Substitutions in an antibody Fv modelled against a Planctomycetia EF-hand domain-containing protein

The target, which may be one domain of the full protein: MTTLAAPTTWVESIGALRLPSRSDRRLRELMDRNNEGRLSPDEREELESLVELSESMSLVRAEALRLLGRSPQ

The starting Fv: VH: QVQLVQSGAEVKKPGSSVKVSCKASGDNFFTLVISWVRQAPGQGLEWMGGIKSYSGTPNYAPKFQDTVTITADKSTNTVYMEMRSLRSEDTAVYYCASWSFMQEPPLVLDPWGQGTLVTVSS VL: QSALTQPASVSGSPGQSITISCTGTSSDVEGFGFVSWYQQHPGKAPKLMIFDDSKRPSGVSNRFSGSKSGNTASLTISGLQVEDEADYYCSSLIISELRYVFGGGTKLTVL

The predicted pose of the binder on its target:
Amino acid sequence: MTTLAAPTTWVESIGALRLPSRSDRRLRELMDRNNEGRLSPDEREELESLVELSESMSLVRAEALRLLGRSPQ
Amino acid sequence: QVQLVQSGAEVKKPGSSVKVSCKASGDNFFTLVISWVRQAPGQGLEWMGGIKSYSGTPNYAPKFQDTVTITADKSTNTVYMEMRSLRSEDTAVYYCASWSFMQEPPLVLDPWGQGTLVTVSS
Amino acid sequence: QSALTQPASVSGSPGQSITISCTGTSSDVEGFGFVSWYQQHPGKAPKLMIFDDSKRPSGVSNRFSGSKSGNTASLTISGLQVEDEADYYCSSLIISELRYVFGGGTKLTVL
Repeated sequence: MTTLAAPTTWVESIGALRLPSRSDRRLRELMDRNNEGRLSPDEREELESLVELSESMSLVRAEALRLLGRSPQ
Repeated sequence: QVQLVQSGAEVKKPGSSVKVSCKASGDNFFTLVISWVRQAPGQGLEWMGGIKSYSGTPNYAPKFQDTVTITADKSTNTVYMEMRSLRSEDTAVYYCASWSFMQEPPLVLDPWGQGTLVTVSS
Repeated sequence: QSALTQPASVSGSPGQSITISCTGTSSDVEGFGFVSWYQQHPGKAPKLMIFDDSKRPSGVSNRFSGSKSGNTASLTISGLQVEDEADYYCSSLIISELRYVFGGGTKLTVL
């Protein structure tokens, strides 16, 4: 078993992580373009990066909330 | 809303392989994580593995790692589960189920496909 | 082997309340975080009834409630009806592995 101790307040801040609103808006815009078949190659790379980041943040946030005994909002 | 539609029932001989499809309708296939869950007759639900639709990166339960291959085809919004070296105990209903990290609730398997019966008999 | 233990069966009469338990039984206690409950009628796909321990999806009757205390989650069905007769599965996600685990299932009989 490998574990690290961390301050509770730091774990709480991880549980509150969200994409900044401009990044979230950009991600949703790119997803709409993809669904409409209007995504350029550069925009596809940007979309894939934002999707990967968003997924990683969701998983890390979920684990932090689990450790704190809290439900996602 | 995402809907998942699976391919039809299959009857297979031991030692052969089967490839079941799961087509996602609706927008944002790119954001889906699709899992495969099987259920042998009279038995419970057993998670087999899943795949991130955007990257095509699969992960597997250890029990299935050597016999199952999960793939995604972004051009058709379809995920496939192929099981090799079939045995009679692989007779089961195979479900796909998904979640999206862009929609609530995340990390929960909803919706589910209708299921695909695979019968393996000699 | 399931990491989540459920009773094999429970029964109740119409109008009564019943509770189905789901207990983490492996060393993987950390994977017992957010519990979901699924209802499955014969020949049908599972249907999500409870998520995040206690939340109901839209369209699910408020007769279904979920709770979690320590290493045990509970699904309670009040005002039991004949159509509630089904198999019920708890589930949890091991987030670090993106791996779902299911309980063994509980057959609910309405007498």

Numbering is sequential along each chain. Antibody residues are marked VH or VL, and unmarked residues belong to the target. Structures and effects on binding all came from prediction, and none was measured.

The site was mostly helical. VH covered Leu27, Met31, Asn35 and the stretch from Leu47 to Glu55, with VH Lys52 and VH Lys74 forming salt bridges to Glu55 and Glu48, respectively. VL continued from Leu59 through Arg66 to the loop around Pro72. Each variant was made from the best design so far, the incumbent, and compared with it.

1. Carrying tyrosine in place of VH Phe101 and serine in place of VL Ile95, the binder was predicted to bind more weakly than the starting design. The phenylalanine had rested on Val51, Ser54 and Glu55, and the isoleucine on Leu59, Ala62 and Glu63. Both substitutions made a nonpolar contact more polar, which may have been the cost, but the variant could not be placed reliably and neither can be singled out.

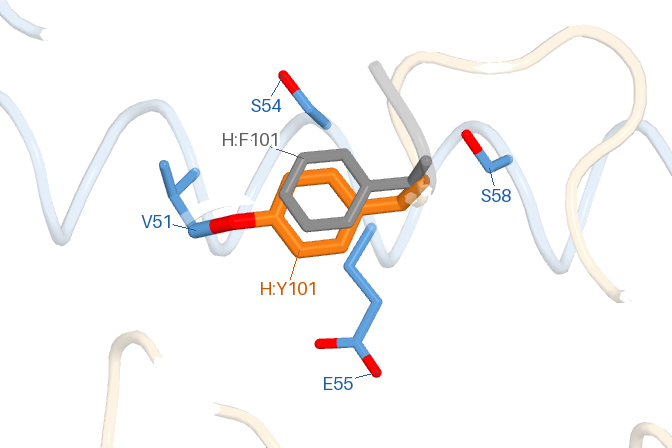
Tyrosine in place of VH Phe101 near Val51, Ser54, Glu55 and Ser58, with the old side chain gray, the new one orange and target residues blue. In every panel, a dashed line is a polar contact in that particular model; a bond that most other predictions lack is treated as absent in the text.

2. With glutamate in place of VL Leu98, predicted binding rose. Both side chains touched Leu59, but the glutamate also brought a negative charge close to Glu55. That would normally be unfavorable, so the contacts do not explain the gain. This variant became the incumbent.

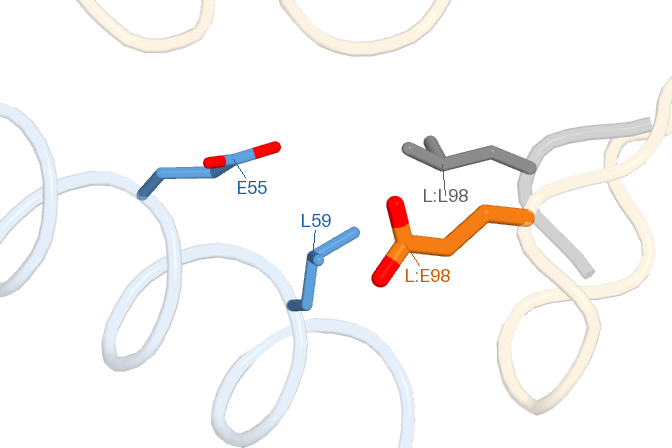
Glutamate in place of VL Leu98, with Glu55 and Leu59.

3. What leucine in place of VL Asp52 and phenylalanine in place of VL Ser96 did, basically, was cut predicted binding sharply. The aspartate had lain against Pro72, while the serine had no consistent partner. No dependable pose emerged, so lost polarity, added bulk or both could have been responsible.

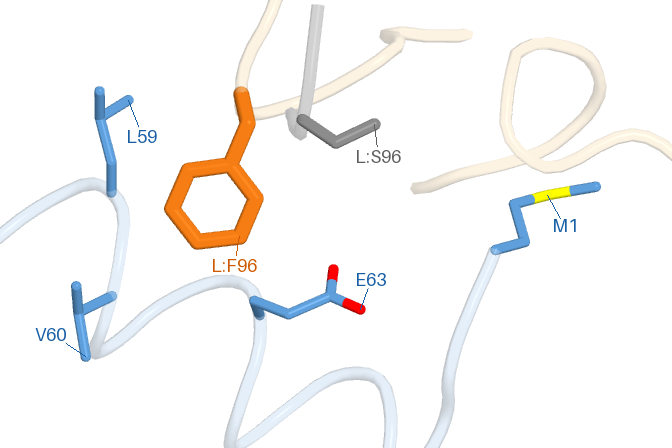
Phenylalanine in place of VL Ser96, with Met1, Leu59, Val60 and Glu63.

4. Carrying isoleucine in place of VH Phe30, the binder formed a far stronger predicted interaction than the incumbent. The ring had contacted Asn34, Leu47 and Val51. Isoleucine kept Leu47 and picked up Glu48, which VH Tyr54 now reached as well. A smaller branched side chain probably let this CDR-H1 position fit the helix better while remaining hydrophobic. The substitution was carried forward.

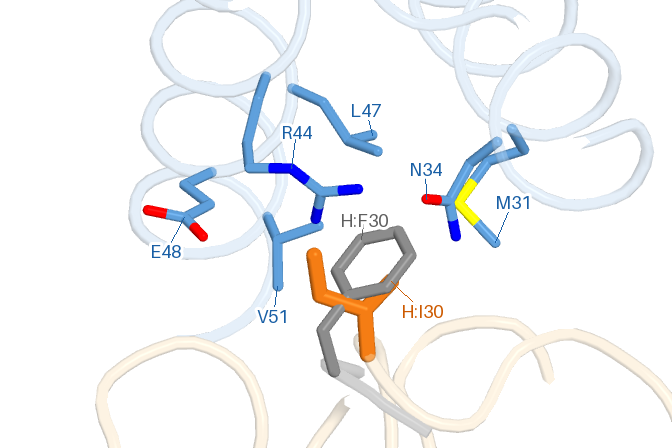
Isoleucine in place of VH Phe30, with surrounding residues including Asn34, Leu47, Glu48 and Val51.

5. With threonine in place of VL Asp52, predicted binding fell. The contact with Pro72 disappeared, and VH Trp99 lost touch with Glu55. Aspartate's shape or charge may have helped seat CDR-L2 against the target's terminal loop, which would also fit the earlier result involving leucine here.

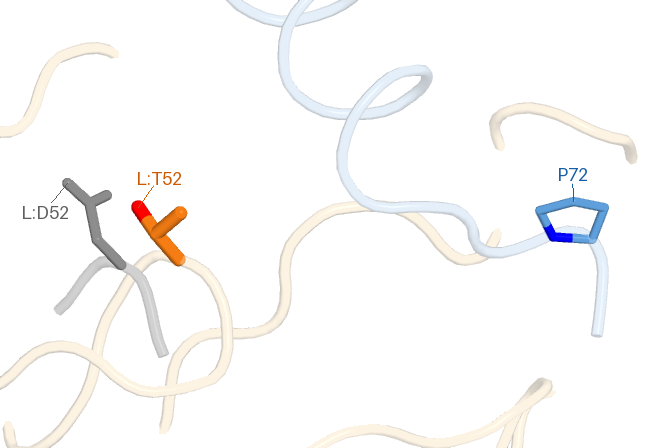
Threonine in place of VL Asp52, with Pro72.

6. What proline in place of VH Tyr54 did was reduce predicted binding. Tyrosine had spread across Glu48, Val51, Glu52 and Glu55, whereas proline reached only Val51. VL Phe34 also came away from Ala62. The likely cost was losing a broad ring with a hydroxyl suited to this acidic face, though proline may also have constrained CDR-H2.

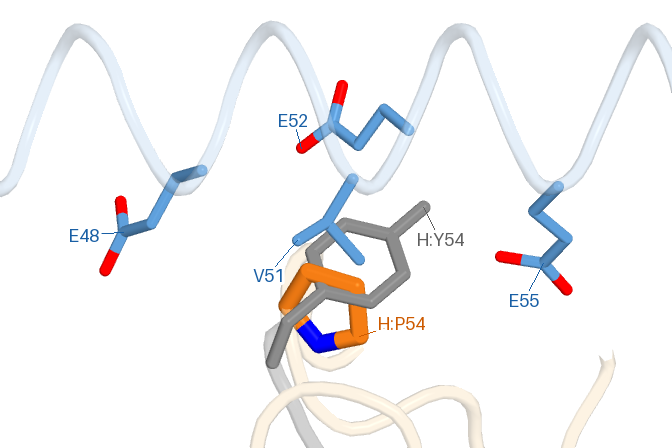
Proline in place of VH Tyr54, with Glu48, Val51, Glu52 and Glu55.

7. Carrying arginine in place of VH Trp99 and leucine in place of VL Ser96, the binder was predicted to bind more strongly than the incumbent. Tryptophan had leaned on Glu55 and Ser58; arginine formed a salt bridge with Glu55. Leucine reached Glu63, where serine had made no lasting contact. Glu55 also gained a salt bridge from VH Lys52, a hydrogen bond from VH Tyr54 and a contact with VH Val33, although VH Tyr54 left Glu48 and VH Leu107 left Leu59. Better pairing of the Glu55 charge is a plausible explanation, but the substitutions came together and the credit cannot be divided. Both were kept.

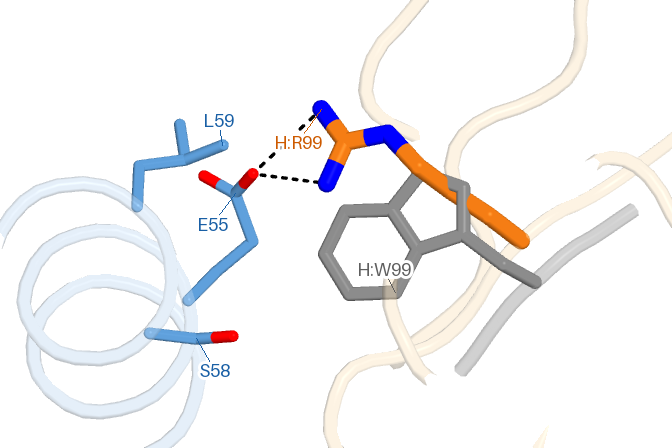
Arginine in place of VH Trp99, with Glu55, Ser58 and Leu59.

8. With tyrosine in place of VH Phe101 and phenylalanine in place of VL Ile95, predicted binding dropped. The tyrosine held none of the old contacts with Leu27, Val51, Ser54 and Glu55. The new VL ring kept Ala62 and Glu63 but traded Leu59 for Arg66, while VL Phe34 lost Arg66 and Arg70. New hydrogen bonds from CDR-L2 to Ser71 and the Gln73 backbone apparently did not compensate. A hydroxyl may fit poorly at VH 101, but both variants carrying it also changed VL 95.

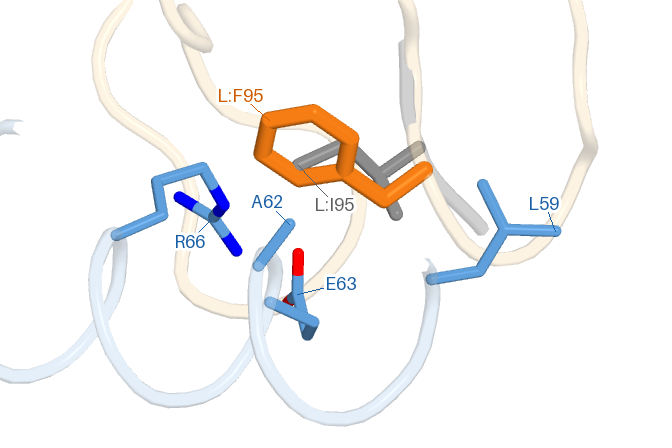
Phenylalanine in place of VL Ile95, with Leu59, Ala62, Glu63 and Arg66.

9. What alanine in place of VH Val108 and leucine in place of VL Pro57 did was leave predicted binding about where it was. Neither position engaged the target consistently, before or after, which probably explains the tolerance. A backbone hydrogen bond appeared between VL Val29 and Arg66 without evident benefit, and the incumbent stayed.

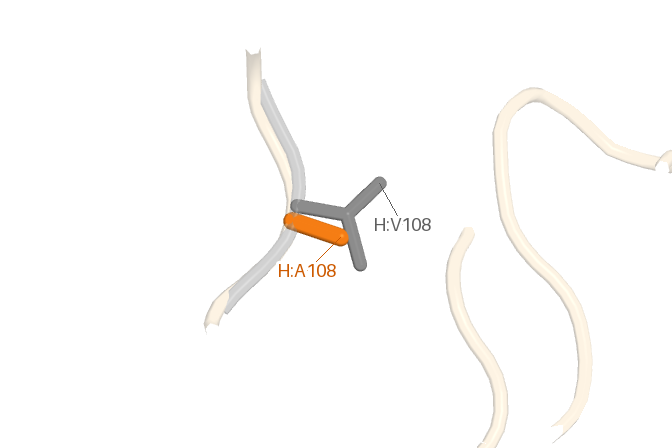
Alanine in place of VH Val108, with no target residue close enough to draw.

10. Carrying valine in place of VH Thr31, the binder formed a weaker predicted interaction than the incumbent. Valine kept Met31 and added Val51, but VH Val33 lost Glu55, and VH Met102 took over Leu27 from VH Phe101. Swapping a hydroxyl for a methyl may have unsettled the neighboring loops, though the contacts offer no clear cause.

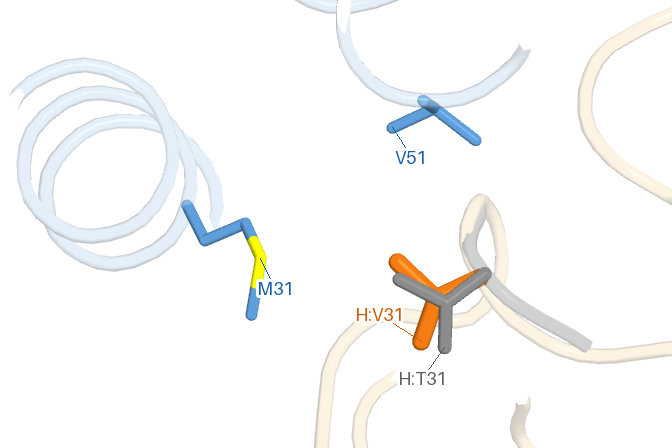
Valine in place of VH Thr31, with Met31 and Val51.

11. With leucine in place of VL Phe32, predicted binding stayed roughly level. The ring had only grazed Arg66, and leucine found no regular partner, so there was presumably little to lose. The substitution was not kept.

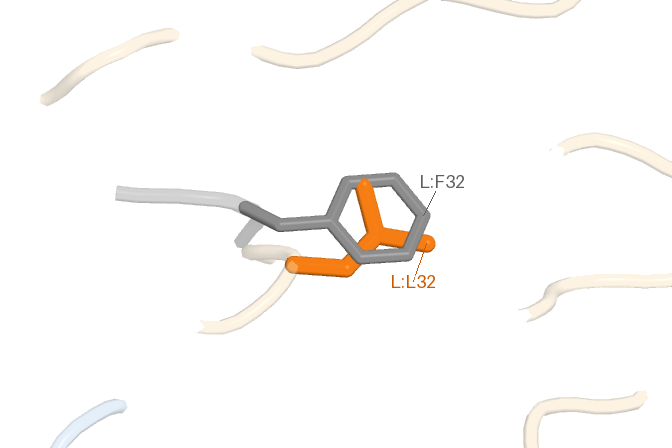
Leucine in place of VL Phe32, with no target residue near enough to show.

12. What phenylalanine in place of VH Leu107 and lysine in place of VL Glu30 did was lower predicted binding. The ring kept Ala62 and added Leu59. Glutamate had formed a hydrogen bond with Arg66 involving backbone, whereas lysine scarcely reached that residue, and VH Val33 again lost Glu55. A positive charge near arginine or extra bulk in CDR-H3 could each have hurt.

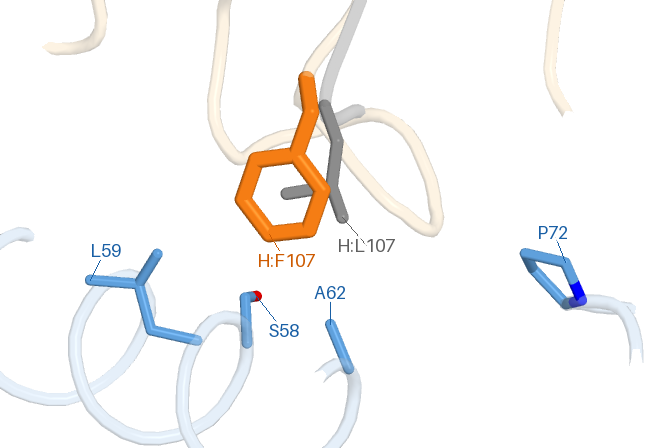
Phenylalanine in place of VH Leu107, with Ser58, Leu59, Ala62 and Pro72.

13. Carrying asparagine in place of VH Asp27 and leucine in place of VH Met102, the binder was expected to bind less well than the incumbent. The replacements kept their respective partners, Asn35 and Met31. However, the backbone hydrogen bond between VH Asn28 and Asn35 went, as did the VH Val33 contact with Glu55, while VH Pro105 gained Pro72. These conservative changes may have shifted the loops, but which mattered is unresolved.

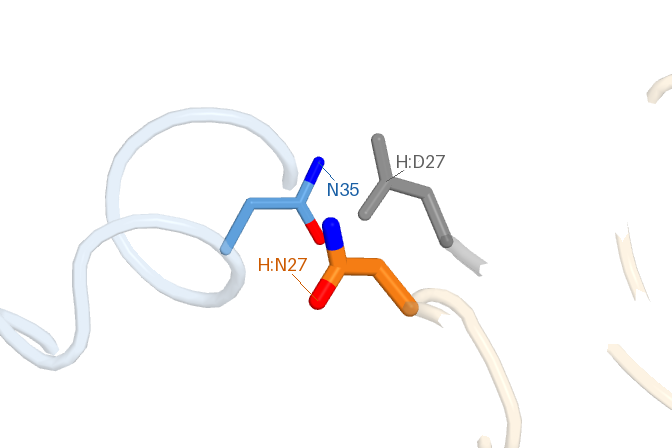
Asparagine in place of VH Asp27, with Asn35.

14. With serine in place of VH Arg99, predicted binding fell. Short and uncharged, serine could not replace the salt bridge to Glu55. Contacts from VH Val33 to Glu55, VH Phe101 to Leu27 and VL Phe34 to Leu65 also went, despite gains that included a backbone hydrogen bond between VH Phe101 and Ser58. This single substitution supports a role for the long, positive side chain, although it does not compare arginine with the original tryptophan.

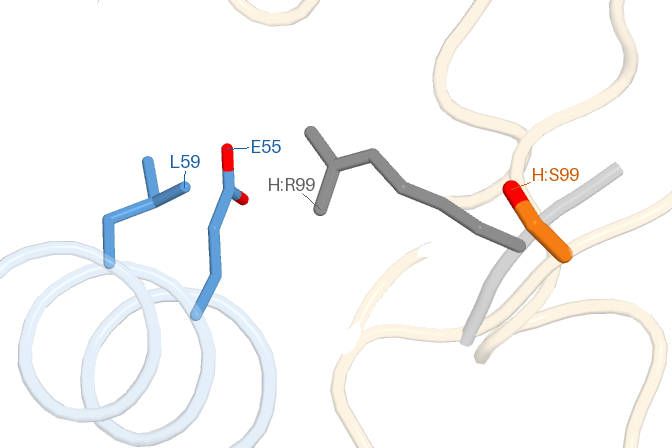
Serine in place of VH Arg99, with Glu55 and Leu59.

15. What tyrosine in place of VL Glu30 did, basically, was leave predicted binding unchanged. The hydrogen bond to Arg66 gave way to a contact with Met1, while VH Thr31 gained Val51 and VH Leu107 gained Leu59. Either that bond contributed little or the new contacts offset it. An acid was apparently not essential here, and the incumbent remained.

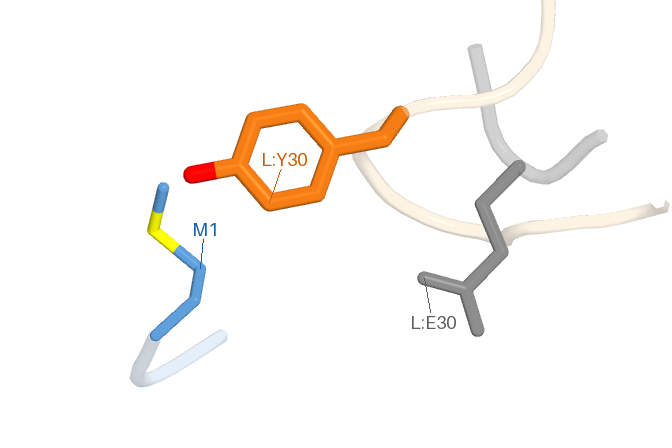
Tyrosine in place of VL Glu30 near Met1, with the old binder laid onto the new pose.

16. Carrying leucine in place of VL Glu98, a return to the starting residue, the binder formed a far weaker predicted interaction than the incumbent. Leucine still touched Leu59 and removed the like-charge pairing with Glu55, yet VH Val33 lost Glu55 and VH Phe101 yielded Leu27 to VH Met102. Glutamate was thus favored in both directions. It might help organize the binder's loops, but its direct contacts do not account for the preference.

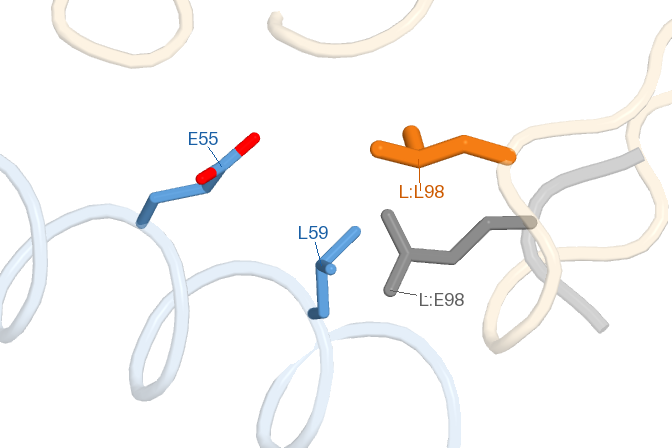
Leucine in place of VL Glu98, with Glu55 and Leu59.

17. With alanine in place of VH Val33, predicted binding declined. Alanine no longer reached Glu55, the VH Arg99 salt bridge disappeared, and VH Phe101 lost Leu27 and Ser54. A new salt bridge between VH Glu104 and Arg61 was among the gains elsewhere. Valine's bulk probably helped hold the side chains around Glu55 in position.

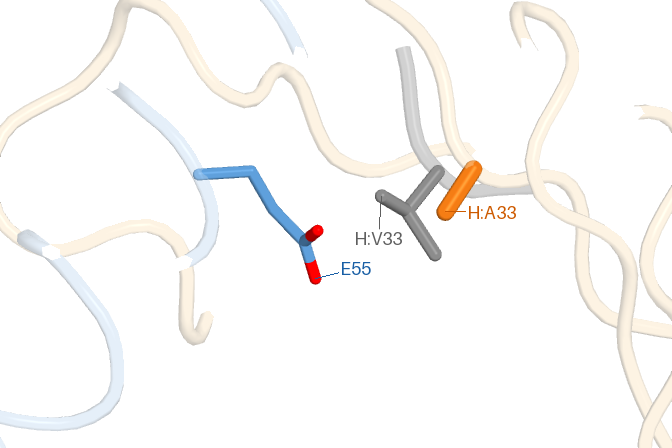
Alanine in place of VH Val33, with Glu55.

18. What alanine in place of VH Pro106 and tryptophan in place of VH Leu107 did was weaken predicted binding. Proline's faint contact with Ser58 vanished, and tryptophan lay against Ser58 and Leu59 instead of Ala62. VH Val33 lost Glu55, VH Phe101 lost Leu27 and VL Phe34 lost Arg70. Crowding at VH 107 would fit the phenylalanine result too, but neither ring was tested alone, and removing proline may have loosened CDR-H3.

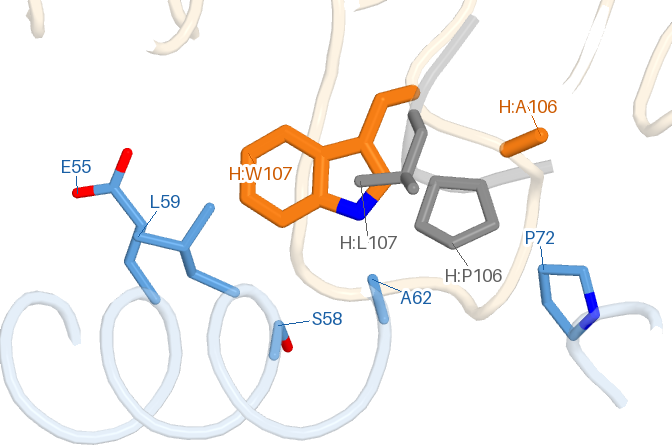
Tryptophan in place of VH Leu107 and alanine in place of VH Pro106, with Glu55, Ser58, Leu59, Ala62 and Pro72.

The best design overall was variant 7, carrying VH Ile30, VH Arg99, VL Leu96 and VL Glu98. Its interface was modelled with confidence, and its predicted binding was far better than that of the starting design.

Its sequences: VH: QVQLVQSGAEVKKPGSSVKVSCKASGDNFITLVISWVRQAPGQGLEWMGGIKSYSGTPNYAPKFQDTVTITADKSTNTVYMEMRSLRSEDTAVYYCASRSFMQEPPLVLDPWGQGTLVTVSS VL: QSALTQPASVSGSPGQSITISCTGTSSDVEGFGFVSWYQQHPGKAPKLMIFDDSKRPSGVSNRFSGSKSGNTASLTISGLQVEDEADYYCSSLIILEERYVFGGGTKLTVL

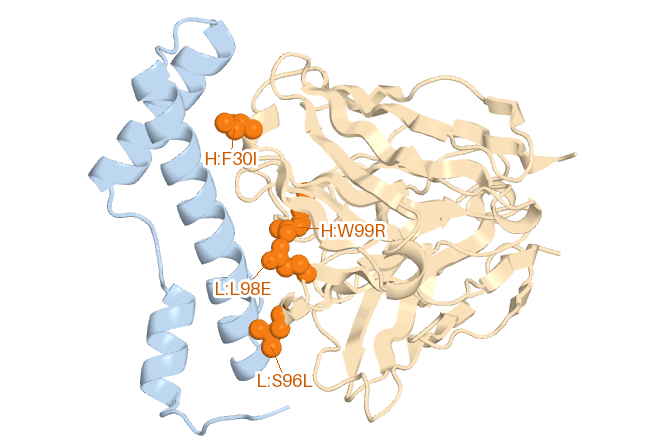
The final complex, with the target pale blue, the binder pale orange and side chains that differ from the start as orange spheres.

Against this target, the predictions favor surrounding Glu55 with positive charge from VH Arg99 and VH Lys52, an aromatic hydrogen-bond donor at VH Tyr54 and the branched bulk of VH Val33. They favor compact, hydrophobic isoleucine at VH 30 against Leu47 and Glu48, threonine over valine at VH 31, and aspartate at VL 52 beside Pro72. Glutamate at VL 98 was clearly preferred to leucine, despite its proximity to Glu55.

The rest of the modelled interface relied largely on nonpolar side chains: VH Phe101 across Leu27 and Val51, VH Met102 on Met31, VH Leu107 on Ala62, VL Ile95 and VL Leu96 around Glu63, and VL Phe34 from Leu65 to Pro72. Their individual contributions were not isolated. VL 30, VL 32, VL 57 and VH 108 tolerated at least one replacement.

The predictions argue against shortening the side chains around Glu55 and, less firmly because those substitutions came in pairs, against tyrosine at VH 101 or aromatic rings at VH 107, VL 95 and VL 96. They favor preserving the arrangement around Glu55 over adding contacts elsewhere at its expense.